Client: What surface does this nanobody cover on its target, a VOC family protein from Actinomycetes?

Target sequence: MARLHDIVIDCARPAVTARFWAAALDGYAVAPYDDAELARLRALGIAGPEDDPTVLVEPRGVGPRLWCRLVPEPKRTRNRLHLDLVSPAPP

Starting nanobody: QVQLVESGGGLVQSGDSLRLSCTASGRTDYLRSMGWYRQAPGKRRELVADILDRYIAKYADSVKGRFTISRDNTKDTVYLQMNSLKPEDTAVYYCNAAKFRSSKEYWGKGTQVTVSS

The predicted pose of the binder on its target:
């Protein structure tokens, strides 16, 4: 039996979309960054969280994680939601 | 724990091409970035190329237009295609990887690339 593990949301501005969902969904928050991750982004030319091509929104408890992922151009015709499933780990 | 194993290094002539591979094994879920650093004798380890979130590639200025990084979306394998090699590219090339929301970086043992003139 599979369970929903991640939801991928394609968007034009991941940080903005992530804040929207964190506000809209009870028990969810934008996952905090640590210094090492911020340093890696800066080394790659990404100044900070506002420019991050992938922003994570996490549940405080049980629930799927939301990944807001940059798409280079506006989508016009298709859903921008992708679901990832995992099987339960074998005992 | 993630283990990184590089392959494809060797001795080549100036102007030749070489392709490096790095395969990650172990607990590889949510690797955010994989990439290549190099260290020549007497110099600091420097970024060569990195691929973030499977899509965003960055290169050192000295290799732009000559090197191409790619990642197999179905595997935890990153490649570095090195064209128009110069003696200045001689170094040990190290694979590097990091996961989302982790301060831990993973490093391979390195593979020697030697470019003779």
């Amino acid at each position: 039996m599979a369970r929903l593990h991640d939801i991928v949301i394609d968007c034009a501005r991941p940080a903005v979309t992530a804040r929207f969902w964190a506000a809209a969904l009870d028990g969810y928050a934008v996952a905090p960054y640590d210094d090492a991750e911020l340093a890696r982004l800066r080394a790659l030319g990404i100044a900070g969280p506002e420019d991050d091509p992938t922003v994570l929104v996490e549940p405080r408890g049980v629930g799927p994680r939301l990944w807001c992922r940059l798409v280079p151009e506006p989508k016009r015709t298709r859903n921008r939601l992708h679901l990832d499933l995992v099987s339960p780990a074998p005992p | 724990q993630v283990q990184l194993v590089e392959s494809g290094g060797g001795l080549v002539q100036s102007g030749d091409s070489l392709r490096l591979s790095c395969t990650a094994s172990g607990r590889t879920d949510y690797l955010r970035s994989m990439g290549w650093y190099r260290q020549a004798p007497g110099k600091r380890r420097e970024l060569v190329a990195d691929i973030l979130d499977r899509y965003i590639a960055k290169y050192a200025d000295s290799v732009k237009g000559r090197f191409t990084i790619s990642r197999d979306n179905t595997k935890d394998t990153v490649y570095l295609q090195m064209n128009s090699l110069k003696p200045e590219d001689t170094a040990v090339y190290y694979c590097n990887a990091a996961k989302f929301r982790s301060s831990k970086e993973y490093w391979g043992k390195g593979t020697q690339v030697t470019v003779s003139s």

Consultant: The site spans several strands, a helical stretch and nearby loops, mixing charged and hydrophobic side chains. All structures and binding outcomes here come from models rather than measurements. Residues are numbered sequentially along each chain, without an antibody scheme. The starting nanobody, our current lead, has no reliably predicted pose.

Client: Is predicted binding gained or reduced with L52F+I56F+S103Y?

Consultant: Reduced. The binder takes on aromatic rings at two CDR2 positions and one in CDR3. Rings offer more surface to bury, but neither version docks convincingly, so no contact explains the loss.

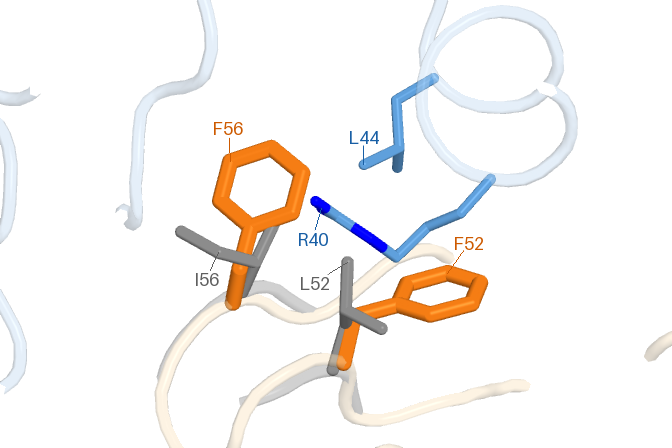
L52F and I56F near target Arg40 and Leu44, with the old binder laid onto the new pose; close-ups show old side chains gray, new ones orange and target residues blue. Dashes in these pictures mark polar contacts in a single prediction; the text counts only contacts that most of the models share.

Client: Is F100Y+S103D a predicted upgrade over the current lead?

Consultant: No, it's a downgrade. Adding a hydroxyl and a negative charge to CDR3 leaves the placement uncertain.

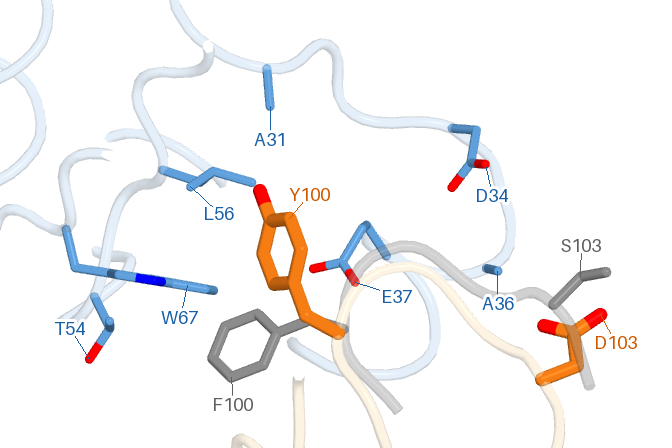
F100Y and S103D with target residues including Ala31, Glu37, Leu56 and Trp67.

Client: How does modelled binding shift, if at all, with R32V+K99D+E105Q?

Consultant: It shifts downward. CDR1 loses a positive charge, while CDR3 has one charge reversed and another neutralized. Without a dependable pose, I can't separate their effects.

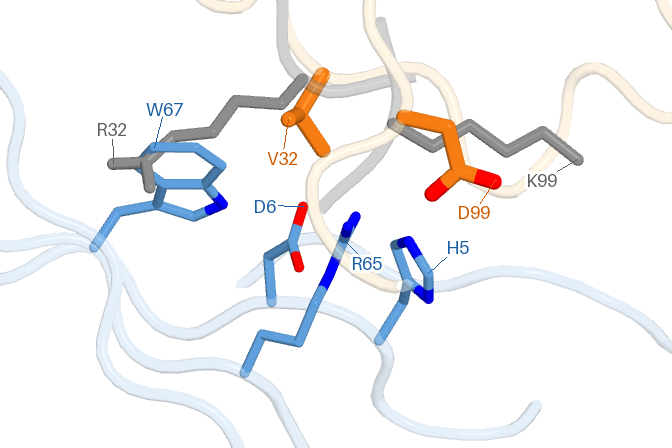
R32V and K99D near target His5, Asp6, Arg65 and Trp67, with the old binder laid onto the new pose.

Client: What is the net effect of R32S+L52I+A98S?

Consultant: A net loss in predicted binding. The binder's Arg32 again gives way to something short and neutral, but the other loops change too, and there are no trustworthy contacts to compare.

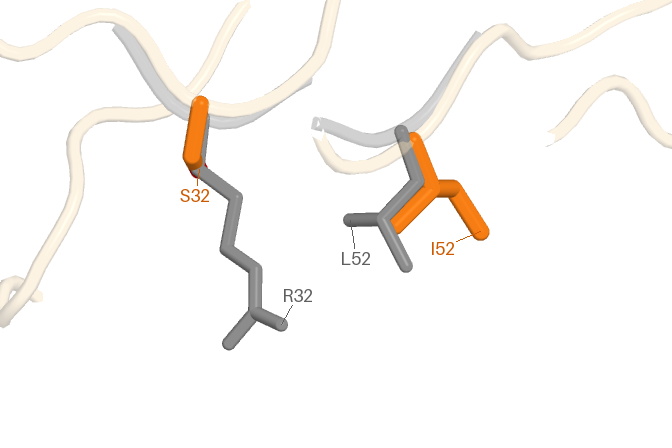
R32S and L52I, with the old binder laid onto the new pose and no target residue close enough to draw.

Client: Is D53T+F100H+R101N a gain or a loss?

Consultant: Seemingly a loss in computed binding. CDR2 drops an acid, and CDR3 trades a hydrophobic ring and a long cation for smaller polar groups. The docking stays unresolved.

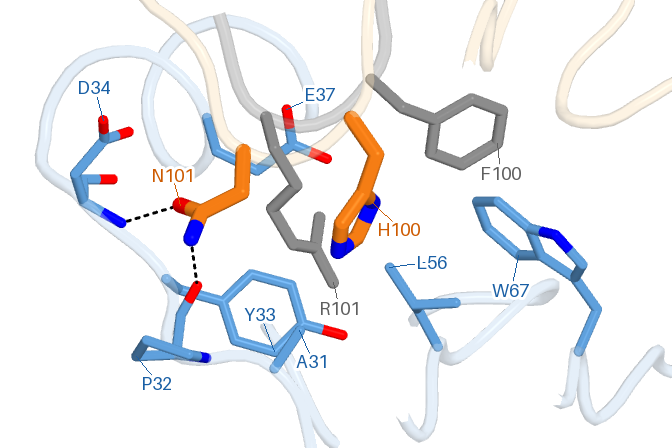
R101N and F100H with target Ala31 through Asp34, Glu37, Leu56 and Trp67.

Client: Does F100I+R101I bring stronger predicted binding?

Consultant: No, it weakens, again without a settled pose. Neither polar nor branched hydrophobic replacements have helped this CDR3 pair so far.

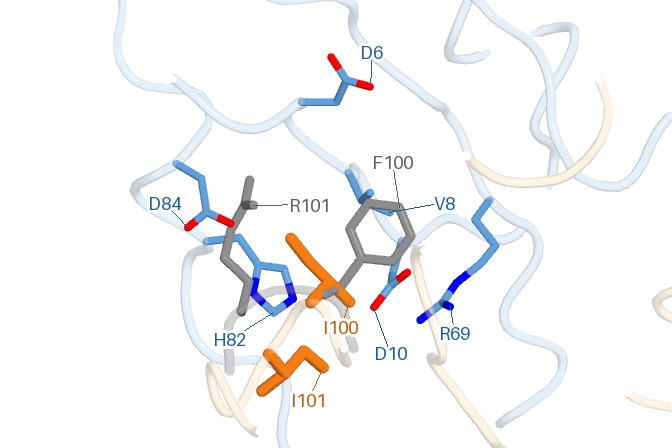
R101I and F100I near target residues including Asp6, Val8 and Arg69, with the old binder laid onto the new pose.

Client: Is modelled binding gained or reduced with S33Y+I56V+K104E?

Consultant: Gained, by a large margin, and a credible pose appears. The binder's Tyr33, in CDR1, hydrogen-bonds to target Glu37 and lies against Glu37, Arg40 and Leu44 on the helix. A tyrosine can cover hydrophobic surface while satisfying a polar group, which probably suits this mixed patch. In CDR2, Val56 meets target Leu44 and Ile46, while Glu104 in CDR3 finds no lasting partner. The three share the credit, and this becomes the current lead.

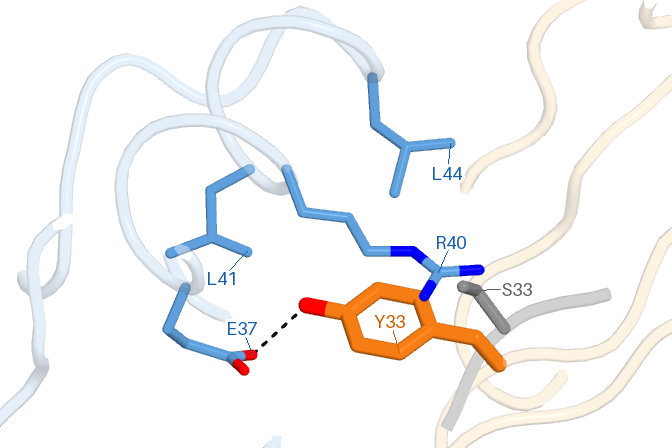
S33Y with target Glu37, Arg40, Leu41 and Leu44.

Client: Is A57T+K99G+S102Q an expected upgrade?

Consultant: No, it's a sideways move, so the current lead stays. Before and after, binder positions 57 and 99 only graze target Leu44 and Glu37 respectively, and 102 has no regular contact. Elsewhere, the binder's Tyr30 gains a backbone hydrogen bond to target Asp6, and its Arg32 and Asp53 reach target Trp67 and Arg69, but its Lys58 loses a bond to the target's Ala43 backbone. These may cancel out.

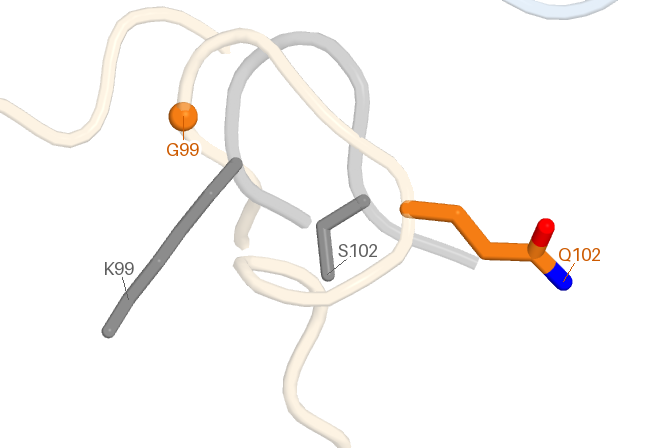
K99G and S102Q, with no target residue near enough to draw.

Client: How does predicted binding shift with Y33R+V56I+F100W?

Consultant: Sharply downward, and the pose is no longer reliable. All three alter packing residues: Tyr33 and Val56 at the target's helix, and Phe100 in CDR3, which rests on target Ala31, Tyr33, Glu37, Leu56 and Trp67. Arginine would put a positive charge beside target Arg40, and the larger isoleucine and tryptophan may crowd their sites. Any of them could be responsible.

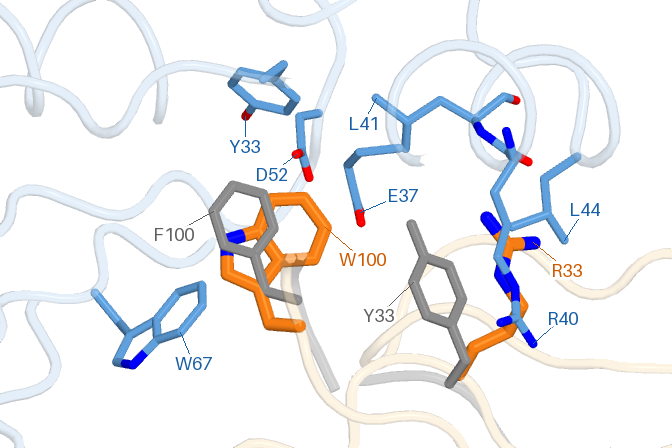
F100W and Y33R near target residues including Glu37, Arg40, Leu44 and Trp67, with the variant laid onto the earlier pose.

Client: What is the net effect of R32K+D53N+Y55W?

Consultant: A large net loss in modelled binding. The binder's Lys32 keeps arginine's salt bridges to target Glu37 and Asp52 and its bond to the Thr54 backbone, but loses the bond to that threonine's side chain. Lysine has less hydrogen-bonding reach than arginine's broad tip. In CDR2, Asn53 keeps target Thr54 and adds Trp67. Binder Tyr55 touches target Pro53, Thr54, Arg69 and Leu70, bonding to the Leu70 backbone, whereas tryptophan meets only Val8 and Arg69. The whole binder moves, losing its Asp29 salt bridge and some Tyr30 and Val56 packing, so I infer a poorer overall fit.

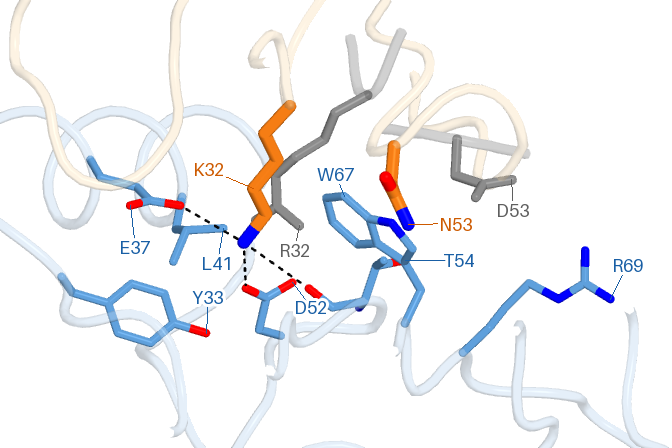
R32K and D53N with target residues including Glu37, Asp52, Thr54 and Trp67.

Client: Is D29H+S102Q a gain or a loss?

Consultant: Seemingly a loss in predicted binding. In CDR1, Asp29 forms a salt bridge with target Arg65; histidine instead packs against and hydrogen-bonds to target His5. Position 102 remains without a steady partner. The contacts alone don't settle which mutation is costly.

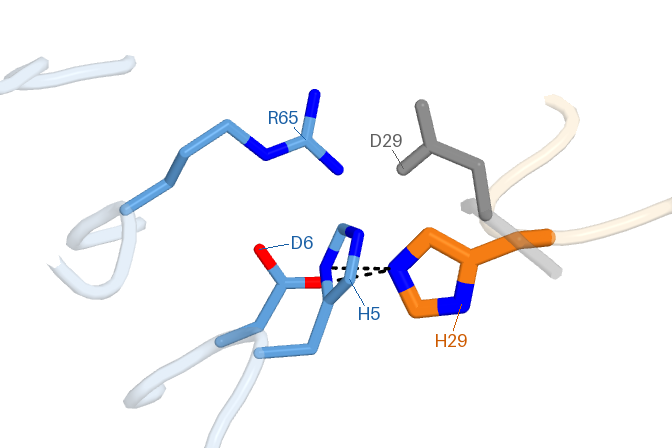
D29H with target His5, Asp6 and Arg65.

Client: Does D50S+V56P+R101S bring stronger computed binding?

Consultant: No, it weakens greatly. In CDR2, Ser50 loses aspartate's salt bridge to target Arg40 and only brushes Leu44, while Pro56 lets go of target Leu44 and Ile46. In CDR3, Ser101 keeps a backbone bond to target Glu37 and adds a bond to Asp34, but gives up arginine's hold on Pro32 and salt bridge to Glu58. The few new contacts apparently can't replace that charge pairing and hydrophobic packing.

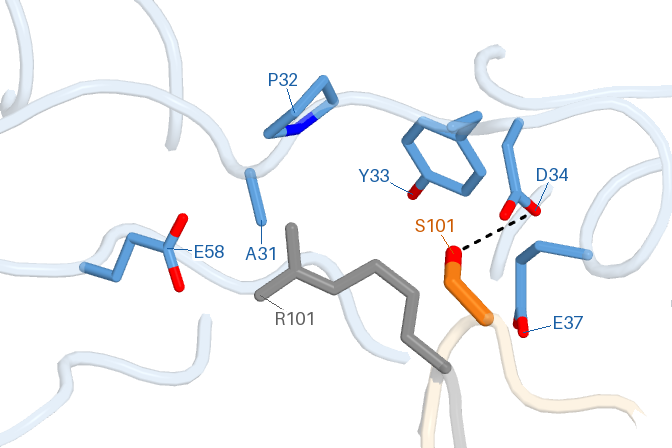
R101S with target Ala31 through Asp34, Glu37 and Glu58.

Client: Is predicted binding gained or reduced with D29H+A57T+K99G?

Consultant: Gained, making this the current lead. The binder's His29 again trades the salt bridge to target Arg65 for packing on His5, while Thr57 and Gly99 stay marginal. Binder Tyr30 gains packing and a backbone bond with target Asp6, and binder Arg27 reaches target Val86. Against that, the binder's Lys58, Phe100 and Glu105 lose contacts with target Ala43, Trp67 and Arg40, respectively. CDR1 may be better seated, but each of these mutations has appeared alongside S102Q without a benefit, so context seems to matter.

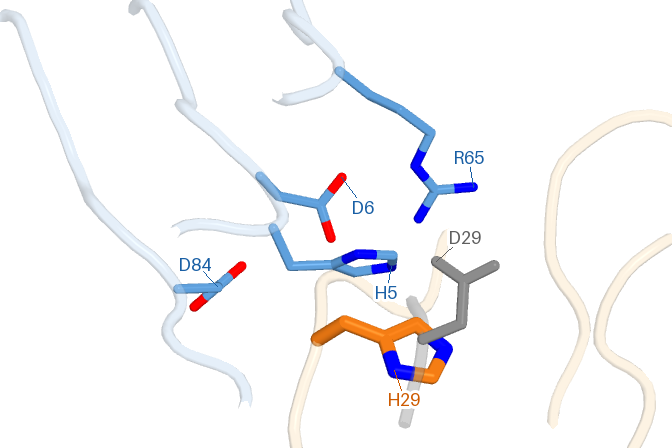
D29H with target His5, Asp6, Arg65 and Asp84.

Client: Is Y55R+T57N+A98L an upgrade in the predictions?

Consultant: No, it's a steep downgrade, with no dependable pose. In the current lead, binder Tyr55 rests on target Pro72, while Thr57 and Ala98 just skim target Leu44 and Arg40. Losing the ring against proline, or forcing leucine into CDR3, might disturb the fit, but neither is isolated.

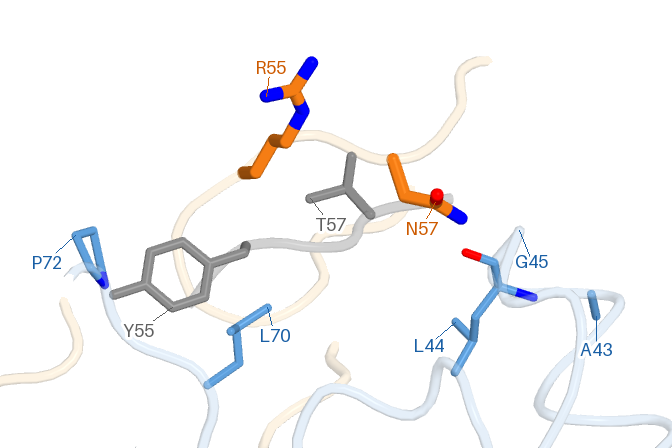
Y55R and T57N with target Ala43, Leu44, Gly45, Leu70 and Pro72.

Client: How does modelled binding shift with Y30F+S102G?

Consultant: It shifts upward, and both mutations carry forward. The binder's Phe30 keeps tyrosine's packing on target Asp6, Val8, Thr54 and Trp67 and the backbone bond to Asp6, though not the one to Asp84. The hydroxyl thus looks dispensable on these strands. Gly102 still grazes target Glu37 but leaves Arg40. Binder Lys58 gains packing on target Leu44, while other contacts go, including the salt bridge from binder Asp53 to target Arg69. The contacts don't clearly account for the gain.

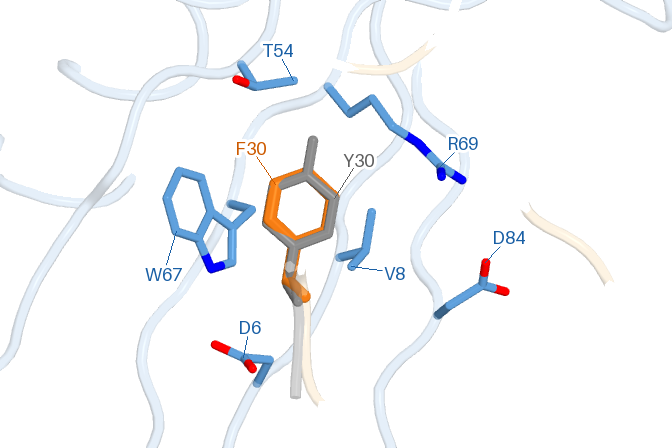
Y30F with target Asp6, Val8, Thr54, Trp67, Arg69 and Asp84.

Client: What is the net effect of L52V+K58R+F100K?

Consultant: A heavy net loss in predicted binding, and the pose becomes uncertain. In CDR2, Leu52 lies against target Leu44 and Pro53, and Lys58 against Ala43 and Leu44; valine shortens one side chain and arginine broadens the other. Lys100 replaces the ring covering target Ala31, Pro32, Tyr33, Glu37 and Leu56. A charge in that largely hydrophobic spot is a plausible culprit, though not a proven one.

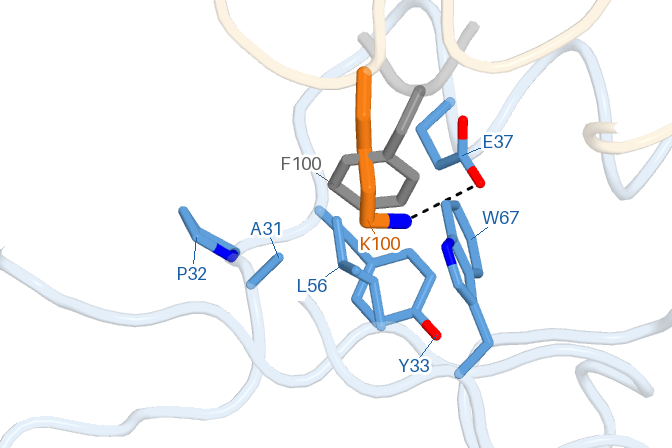
F100K with target Ala31, Pro32, Tyr33, Glu37, Leu56 and Trp67.

Client: Which design comes out best overall?

Consultant: The one carrying D29H+Y30F+S33Y+I56V+A57T+K99G+S102G+K104E. It has a confidently modelled interface and is predicted to bind far better than the start.

Final sequence: QVQLVESGGGLVQSGDSLRLSCTASGRTHFLRYMGWYRQAPGKRRELVADILDRYVTKYADSVKGRFTISRDNTKDTVYLQMNSLKPEDTAVYYCNAAGFRGSEEYWGKGTQVTVSS

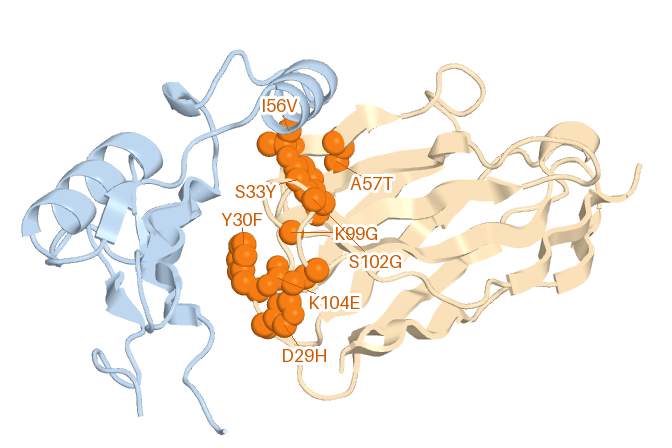
The whole final complex, with the target pale blue, the binder pale orange and side chains that differ from the start as orange spheres.

Client: So what does this target want from a binder?

Consultant: The predictions favor aromatic rings at three binder positions: Phe30 on the strands around target Val8 and Trp67, Tyr33 against the helix, and Phe100 by target Tyr33 and Leu56. They also favor aliphatic Leu52 and Val56 around target Leu44, and His29 against target His5 in this combination.

Complementary charges surround that packing. Binder Arg32 pairs with target Glu37 and Asp52, binder Arg101 with target Glu58, and binder Asp50 with target Arg40. In the final model, binder Glu104 also reaches target Arg65. Peripheral positions 99 and 102 accept glycine.

The predictions argue against shortening the side chains at 32, 50 and 101, replacing Phe100 or Tyr55, or putting a positive charge at 33. Because the mutations come in groups, those warnings apply most firmly to the combinations tried.